Redesigning a three-part contact surface on a fungal CENP-V/GFA domain

The target is a CENP-V/GFA domain-containing protein from Aspergillaceae, and the binder is an 89-residue minibinder. All structures and outcomes here are computed: each result is a predicted change in binding, not a measured one.

Target sequence: MPYTGRCNCTSISITLPAQPERSVACHCLNCKKAGGGSFSINYFINQDDMTIEDPSQAMKIYHDPNTSSGNKIQRHFCSSCGSPLFTLSPKVPGKAYLKAALFDSVSKPESVFFGDKQEEWVSISTA

Starting binder sequence: GLERRLKLFLKRVKYIAEKDGSAPAKEAYRLSKEFVELVRAKKYDEIGEPAARARKQVAKIKNEKLRLEFKKALDRLHDRLVFKYMPAQ

In silico complex, binder last:
């Protein structure tokens, strides 16, 4: 069953062939700043499995050179509404970290990264 | 553990490549072996490149069932390794 997510203004949609079974949580400061929440939830998926519809050409890229992982990250976002969409890393060519918040139903995280940056009042149940 | 998962993965994709018999399936298996050797050496920063090349070969497999089985095996293993060992954000 297709699994479709949209940015807040709905100008961009991203469809996967199916909802991924698991996600990953990240507490790094870059994720918190990019999304405005206390952590991010991401799907690690093949770029070729994403069908992106962006008729208004609203998607833009922020080239983030200074991340907590030390990786140079390309953060894709909607320039119309600011919604983060996905990030690309040179260490995993052909893959993407897709923001699960774009979707109405979100898969449980399998793992948590940068837990030392986790707020003490946040608890995450993993699968 | 991990070594058992790597052995099961190689056994499964070897079977798929032998059953399919095409050049892309054989090359995907060769790249899967390279991927596993890097995992065994704990060179996690290097596993993404052979995984990406393997996926391109898997996409060329004409037999849909075997293509999807190979893709699923590779994706599940690579995703698990990334989730466990490779923060990327």
């Amino acid at each position: 069953m297709p699994y479709t997510g949209r940015c807040n203004c709905t100008s961009i949609s991203i469809t996967l062939p199916a909802q991924p079974e698991r996600s990953v949580a990240c507490h790094c400061l870059n994720c918190k700043k990019a999304g405005g929440g206390s952590f991010s939830i991401n799907y690690f998926i093949n770029q070729d499995d994403m069908t992106i519809e962006d008729p208004s050409q609203a998607m833009k890229i922020y080239h983030d050179p200074n991340t907590s992982s030390g990786n140079k990250i390309q953060r894709h976002f909607c320039s119309s509404c600011g919604s983060p969409l996905f990030t690309l890393s040179p260490k995993v060519p052909g893959k993407a970290y897709l923001k699960a918040a774009l979707f109405d139903s979100v898969s449980k995280p399998e793992s948590v990264f940068f837990g030392d940056k986790q707020e003490e009042w946040v608890s995450i149940s993993t699968a | 553990g991990l070594e058992r998962r790597l052995k099961l993965f190689l056994k499964r994709v070897k079977y798929i490549a032998e059953k399919d018999g095409s050049a892309p399936a054989k090359e995907a298996y060769r790249l899967s072996k390279e991927f596993v050797e890097l995992v065994r050496a704990k060179k996690y920063d290097e596993i993404g490149e052979p995984a990406a090349r393997a996926r391109k070969q898997v996409a060329k497999i004409k037999n849909e069932k075997l293509r999807l089985e190979f893709k699923k095996a590779l994706d599940r293993l690579h995703d698990r390794l990334v989730f466990k060992y490779m923060p990327a954000q």

The starting design meets the target with helix 3, helix 4 and its C-terminal tail. On helix 3, binder D45 forms a salt bridge with target K91, A52 rests on P93, and R55 lies close to K95 despite their like charges. On helix 4, K71 pairs with target D49, D75 hydrogen-bonds to N46, and D79 pairs with K95. H78, V82 and F83 cover target F44, with F83 also reaching V24. In the tail, P87 meets F113 and F114, while A88 meets Y97.

Each trial makes two mutations at once in the template, the best design so far, so credit or blame usually has to be shared.

Trial 1. The mutations were D45Q and F83L. D45 held its salt bridge with target K91, while F83 packed against V24, F44 and E110 and made a backbone hydrogen bond to S111. The predicted affinity decreased sharply, and the template stayed as it was. The model did not settle on a trustworthy bound arrangement, so there are no new contacts to read. Glutamine has no charge to offer K91, which may have contributed, but the pair cannot be separated.

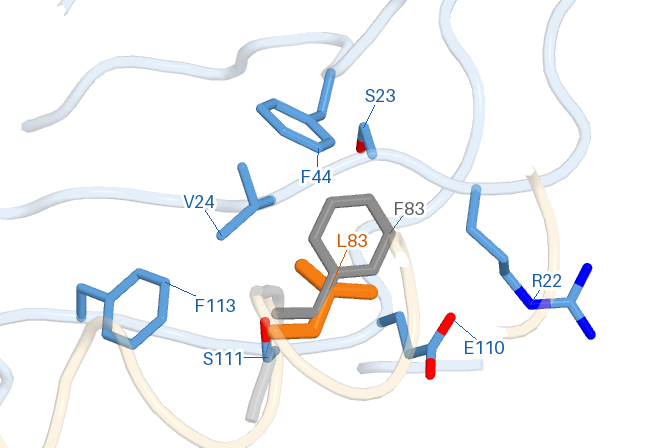
F83L, laid onto the starting design's pose, near target V24, F44 and S111 (old side chain gray, new one orange, target residues blue). Each close-up shows one of several predicted models, with close polar atoms joined by dashes; a bond that most other predictions lack is treated as absent in the text.

Trial 2. F83I was combined with A88G, again in the starting design. F83 had the contacts just described, and A88 sat against target Y97. The pair came out behind in the prediction and was not kept. Once more the bound arrangement was too uncertain to interpret. Both mutations trim nonpolar surface, which would be expected to weaken packing against F44 and Y97.

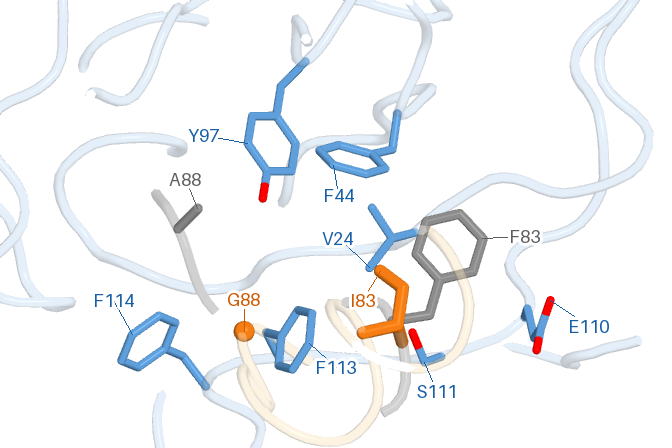
F83I and A88G, laid onto the starting design's pose, near target V24, F44 and Y97.

Trial 3. The mutations were A59L on helix 3 and A88T in the tail. A59 had no steady contact with the target, and A88 packed on Y97. The modelled interface improved by a large margin, and the design became the new template. L59 now packed on target D48, while T88 kept its place on Y97 and added a hydrogen bond to it. Nearby, Q89 gained a backbone hydrogen bond to S69, although R80 lost its salt bridge with E110. Threonine's added polar group probably suits the tyrosine, but the gain belongs to the pair.

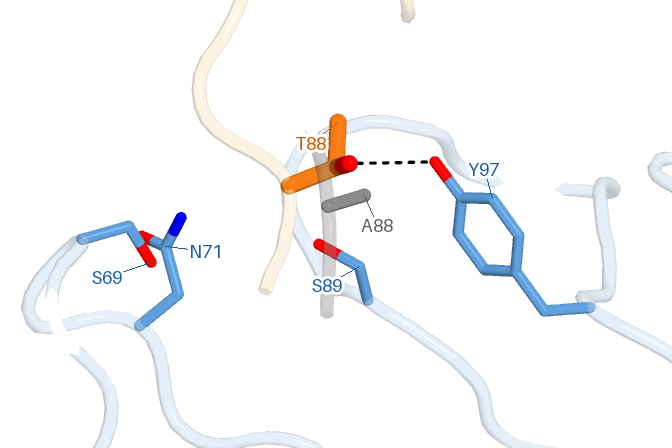
A88T in the binder's tail, near target Y97, S69 and S89.

Trial 4. K71Y and D79N both altered charged positions on helix 4. K71 paired with target D49; D79 packed on F44 and paired with K95. The double mutation was predicted to destabilize the complex, so the template was retained. Y71 hydrogen-bonded to N46 and D49, and N79 to K95, so contacts survived at both sites. What disappeared was the charge pairing, a likely cost beside charged D49 and K95.

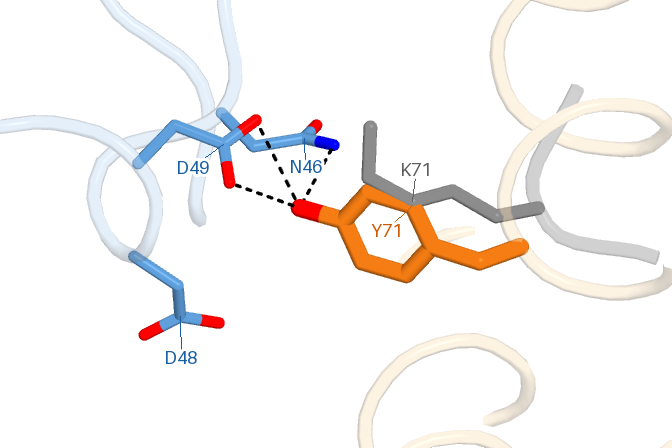
K71Y on helix 4, near target N46, D48 and D49.

Trial 5. E49K and P87E came next. E49 only grazed target P93, and P87 lay at the edge of contact with S69 and N71. Predicted affinity dropped steeply, and neither mutation was carried forward. K49 still only grazed P93, while E87 gained packing on F114 and a hydrogen bond to its backbone. Elsewhere, V82 lost V92 and M86 lost K91. The new contacts at position 87 do not explain the poor result; placing a charge against aromatic F114 may be part of it.

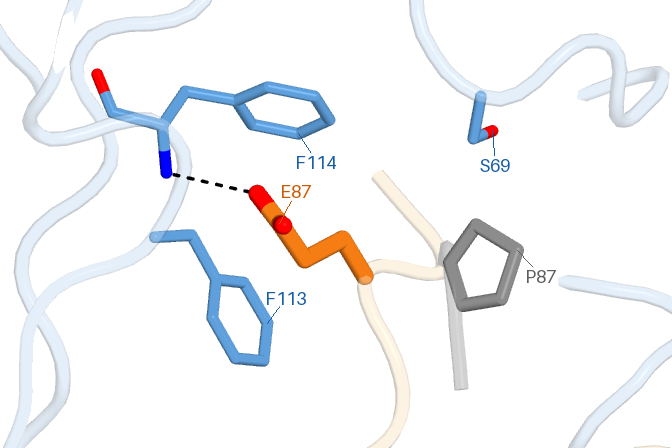
P87E in the tail, near target S69, F113 and F114.

Trial 6. A52M enlarged a small helix 3 residue that packed on target P93, and D75L replaced the aspartate hydrogen-bonded to N46. The complex came out far behind in the prediction, leaving the template unchanged. M52 covered P93 and G94, yet L59 lost its contact with D48. L75 packed on N46 without the hydrogen bond. A nonpolar leucine is probably a poor partner for a polar asparagine, though the larger methionine may also have done harm.

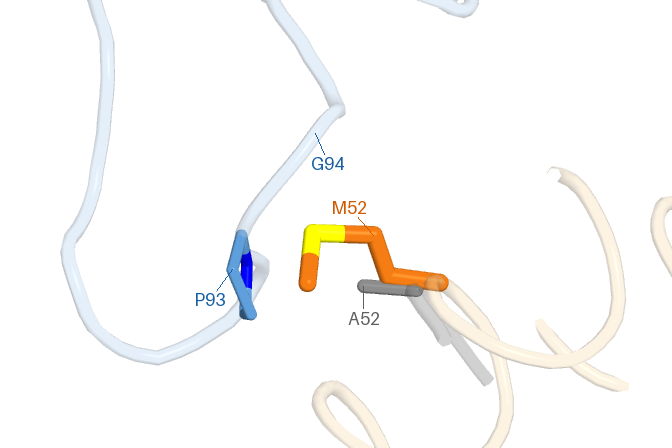
A52M on helix 3, near target P93 and G94.

Trial 7. D75E lengthened the acid facing target N46, and H78D replaced a histidine that packed on F44, V92 and K95. The modelled interface deteriorated badly, and the template stood. The whole pose shifted. E75 lost the hydrogen bond to N46 and sat near like-charged D49. D78 made a salt bridge with K95, while D79 lost its own. Swapping an aromatic ring for a small charged group likely weakened the nonpolar cover over F44 and V92.

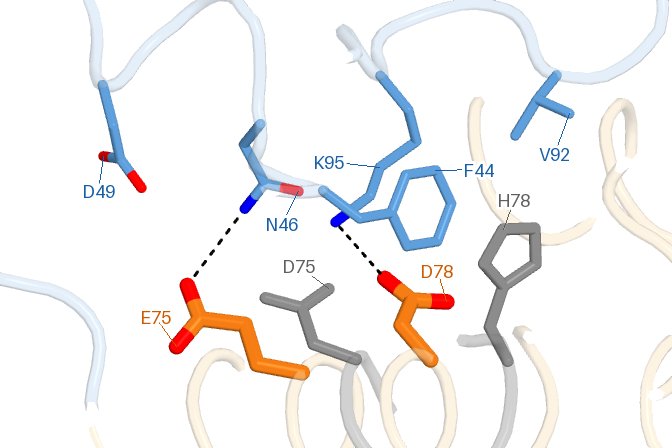
H78D and D75E on helix 4, near target F44, N46, D49, V92 and K95.

Trial 8. H78W and V82F both enlarged side chains on helix 4. H78 packed on target F44, V92 and K95, and V82 on F44 and V92. Predicted affinity decreased, and the mutations were dropped. W78 touched the same three residues as before, while F82 exchanged V92 for Y97 and F113. R55 also lost its hydrogen bond to the backbone of P93. The combined bulk may have disturbed the fit, as contacts at these two positions alone offer no clear fault.

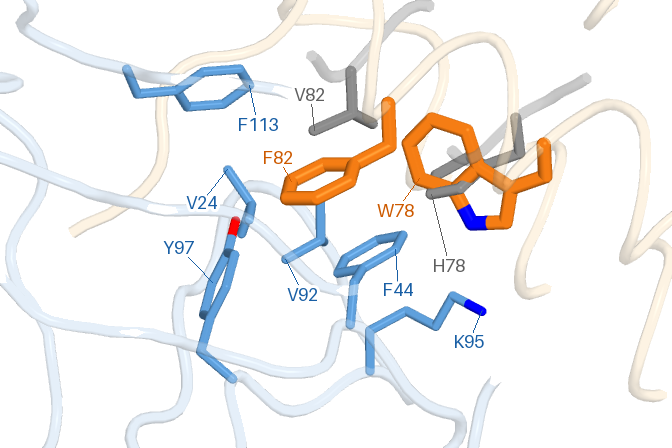
V82F and H78W on helix 4, near target F44, V92, K95, Y97 and F113.

Trial 9. D79E kept the acid that pairs with target K95 but made it longer, and F83I replaced the phenylalanine packed on V24 and F44. The result was a large predicted destabilization, so the template remained. E79 preserved the salt bridge and the contact with F44. I83, however, left V24 and F44 and only brushed E110, S111 and F113. That lost nonpolar packing is a reasonable suspect, although the longer acid cannot be cleared.

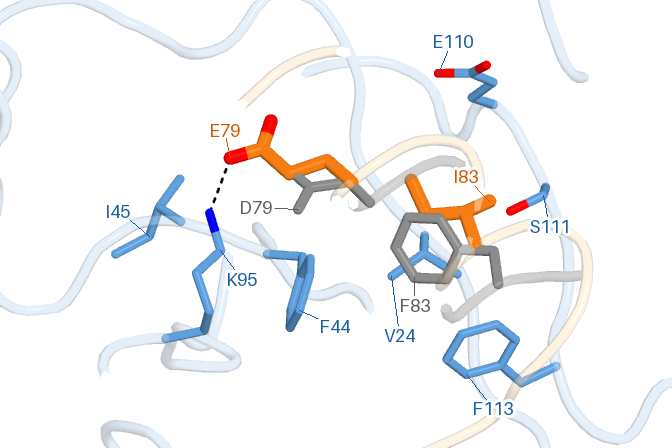
F83I and D79E on helix 4, near target V24, F44, K95 and F113.

Trial 10. I16V changed a helix 1 residue with no steady target contact, and F83L returned to the position packed on V24 and F44. The pair came out ahead in the prediction and became the template. V16 still had no steady contact. L83 kept V24 and F44 and added F113, while T88 gained a backbone hydrogen bond to N71. Leucine seems able to serve this nonpolar patch; the contacts do not show what I16V contributed. F83L had fared badly beside D45Q in a different template, so its effect may depend on its surroundings.

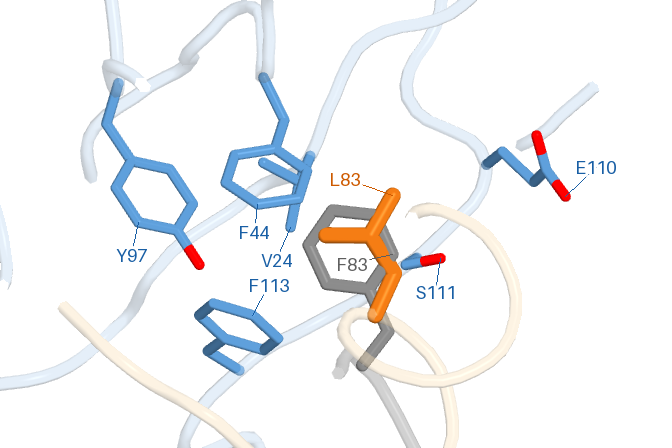
F83L on helix 4, near target V24, F44 and F113.

Trial 11. H78F altered the helix 4 histidine, by now packed on target F44 and K95, and P87K altered the tail proline on F113 and F114. The double mutation was predicted to stabilize the complex and was carried forward. F78 packed on F44, V92 and K95. K87 stayed on F114 and made a backbone hydrogen bond to N71, while D45 regained its salt bridge with K91. A fully nonpolar ring probably suits F44 and V92 better than histidine, though the lysine shares the credit.

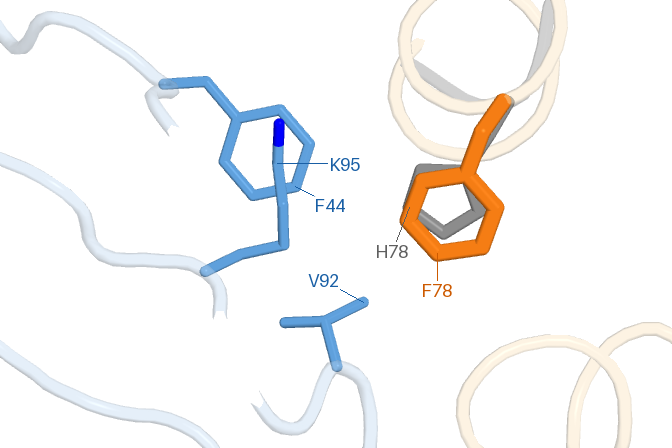
H78F on helix 4, near target F44, V92 and K95.

Trial 12. G48L added bulk where a helix 3 glycine grazed target K91 and P93, and K87R exchanged one positive side chain for another at the site touching N71 and F114. Predicted affinity fell heavily; the template did not change. R87 reproduced the lysine's contacts. Meanwhile D45 lost K91, A52 lost P93, and R55 lost its hydrogen bond to the P93 backbone. The bulk of L48 may have pushed this neighbourhood apart.

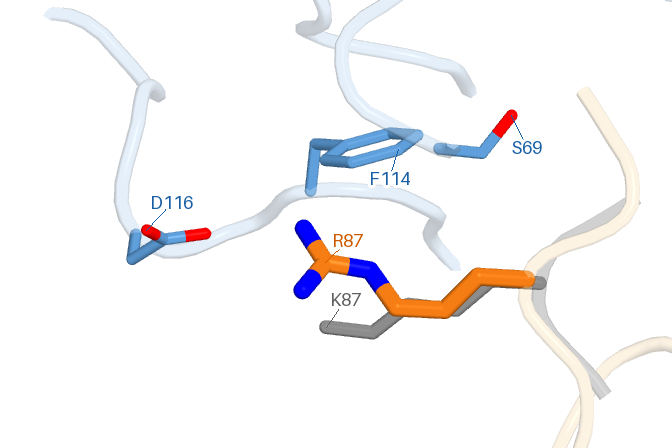
K87R in the tail, near target S69, F114 and D116.

Trial 13. R55H and K87W were tested together. R55 hydrogen-bonded to the backbone of target P93 and packed on K95 despite the like charge; K87 contacted N71 and F114. The modelled interface deteriorated, and both mutations were discarded. H55 moved to N46 and D48. W87 spread over V24, C26, N42, Y97, F113 and F114, but T88 lost its contacts with S89, K91 and V92. The large tryptophan perhaps displaced its neighbour, making broad new contact a poor trade.

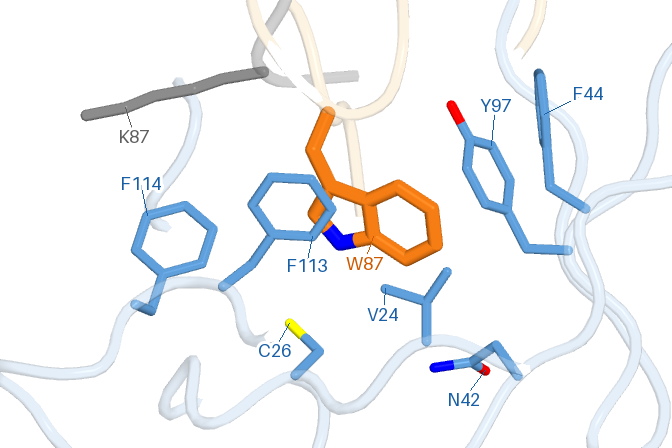
K87W in the tail, near target V24, C26, N42, Y97, F113 and F114.

Trial 14. D45Q and D75Q each removed a negative charge. D45 paired with target K91, and D75 hydrogen-bonded to N46 while lying near like-charged D49. The variant fell behind in the prediction, and the template held. Q45 merely grazed K91, and Q75 merely grazed N46 and K95. Losing the charge opposite K91 is a likely factor, alongside the lost hydrogen bond to N46.

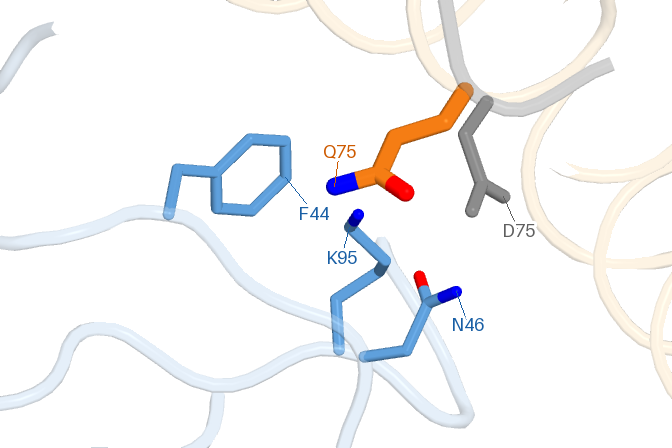
D75Q on helix 4, near target F44, N46 and K95.

Trial 15. D75E and T88Q were combined. D75 had the contacts above; T88 made backbone hydrogen bonds to target N71 and S89, packed on K91 and V92, and hydrogen-bonded to Y97. The complex was predicted to be much less stable, so neither mutation was kept. E75 only brushed N46, and Q88 had no steady contact at all. K87 and Q89 also lost their backbone hydrogen bonds. The longer glutamine may simply not fit where threonine did.

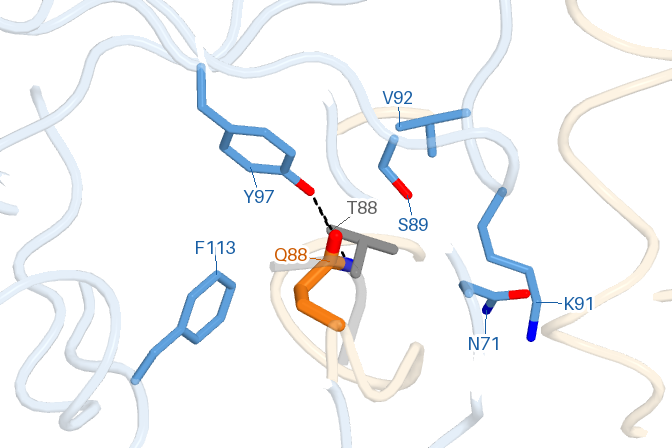
T88Q in the tail, near target N71, S89, K91, V92 and Y97.

Trial 16. D79Y replaced the acid paired with target K95, and T88R replaced the threonine that joined N71, S89, K91, V92 and Y97. Predicted affinity decreased by a large margin, and the template was kept. Y79 packed on V24, F44 and E110, while R88 moved to F113 and F114. D75 picked up a salt bridge with K95, but K71 lost its own with D49. Tyrosine cannot supply the negative charge K95 had faced, a probable cost.

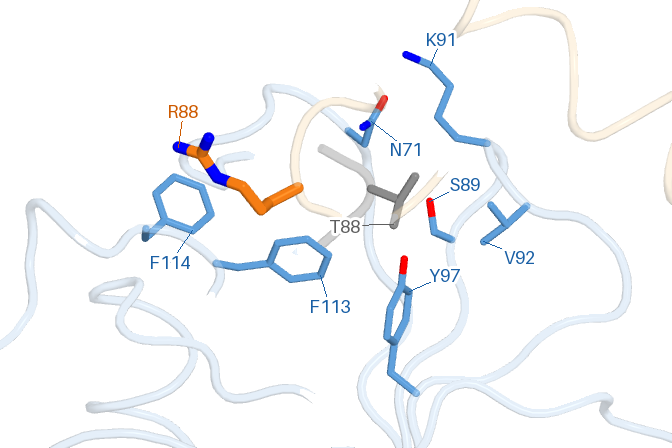
T88R in the tail, near target N71, S89, K91, V92, Y97, F113 and F114.

The overall best is therefore the design from trial 11. It carries I16V, A59L, H78F, F83L, P87K and A88T, and is predicted to bind far better than the starting design.

Final binder sequence: GLERRLKLFLKRVKYVAEKDGSAPAKEAYRLSKEFVELVRAKKYDEIGEPAARARKQVLKIKNEKLRLEFKKALDRLFDRLVLKYMKTQ

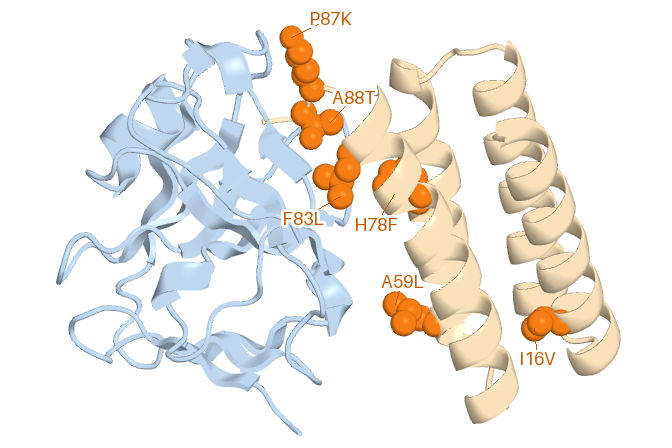
The final complex, with the target in pale blue, the binder in pale orange, and side chains that differ from the start as orange spheres.

For this target, the predictions favor a nonpolar centre framed by matched charges. Binder positions 78, 82 and 83 cover F44, V24, V92 and F113. Phenylalanine at 78, valine at 82 and leucine at 83 make up the best combination; isoleucine at 83 fell behind in both of its pairings, and aspartate at 78 did too.

Around that centre, acids at 45 and 79 face target K91 and K95, and a lysine at 71 faces D49. Every variant that removed one of these charges fared worse, though always with a partner mutation. Aspartate also looks best at 75, beside N46: leucine, glutamate and glutamine all lost its hydrogen bond, again in pairs. At 79, even glutamate, which kept the salt bridge, came in a losing pair.

On helix 3, the predictions favor keeping small residues at 48 and 52 near the K91–P93 loop, arginine at 55, and leucine at 59 against D48. In the tail, threonine at 88 is the best choice seen, linking Y97 to the neighbouring loops, with lysine at 87 beside N71 and F114. Glutamine and arginine at 88 gave up most or all of those links. The main things to avoid are unpaired charges, bulk that unsettles neighbouring contacts, and the assumption that more contact means better predicted binding. Since mutations were always paired, these remain leads for single-mutation tests, not settled rules.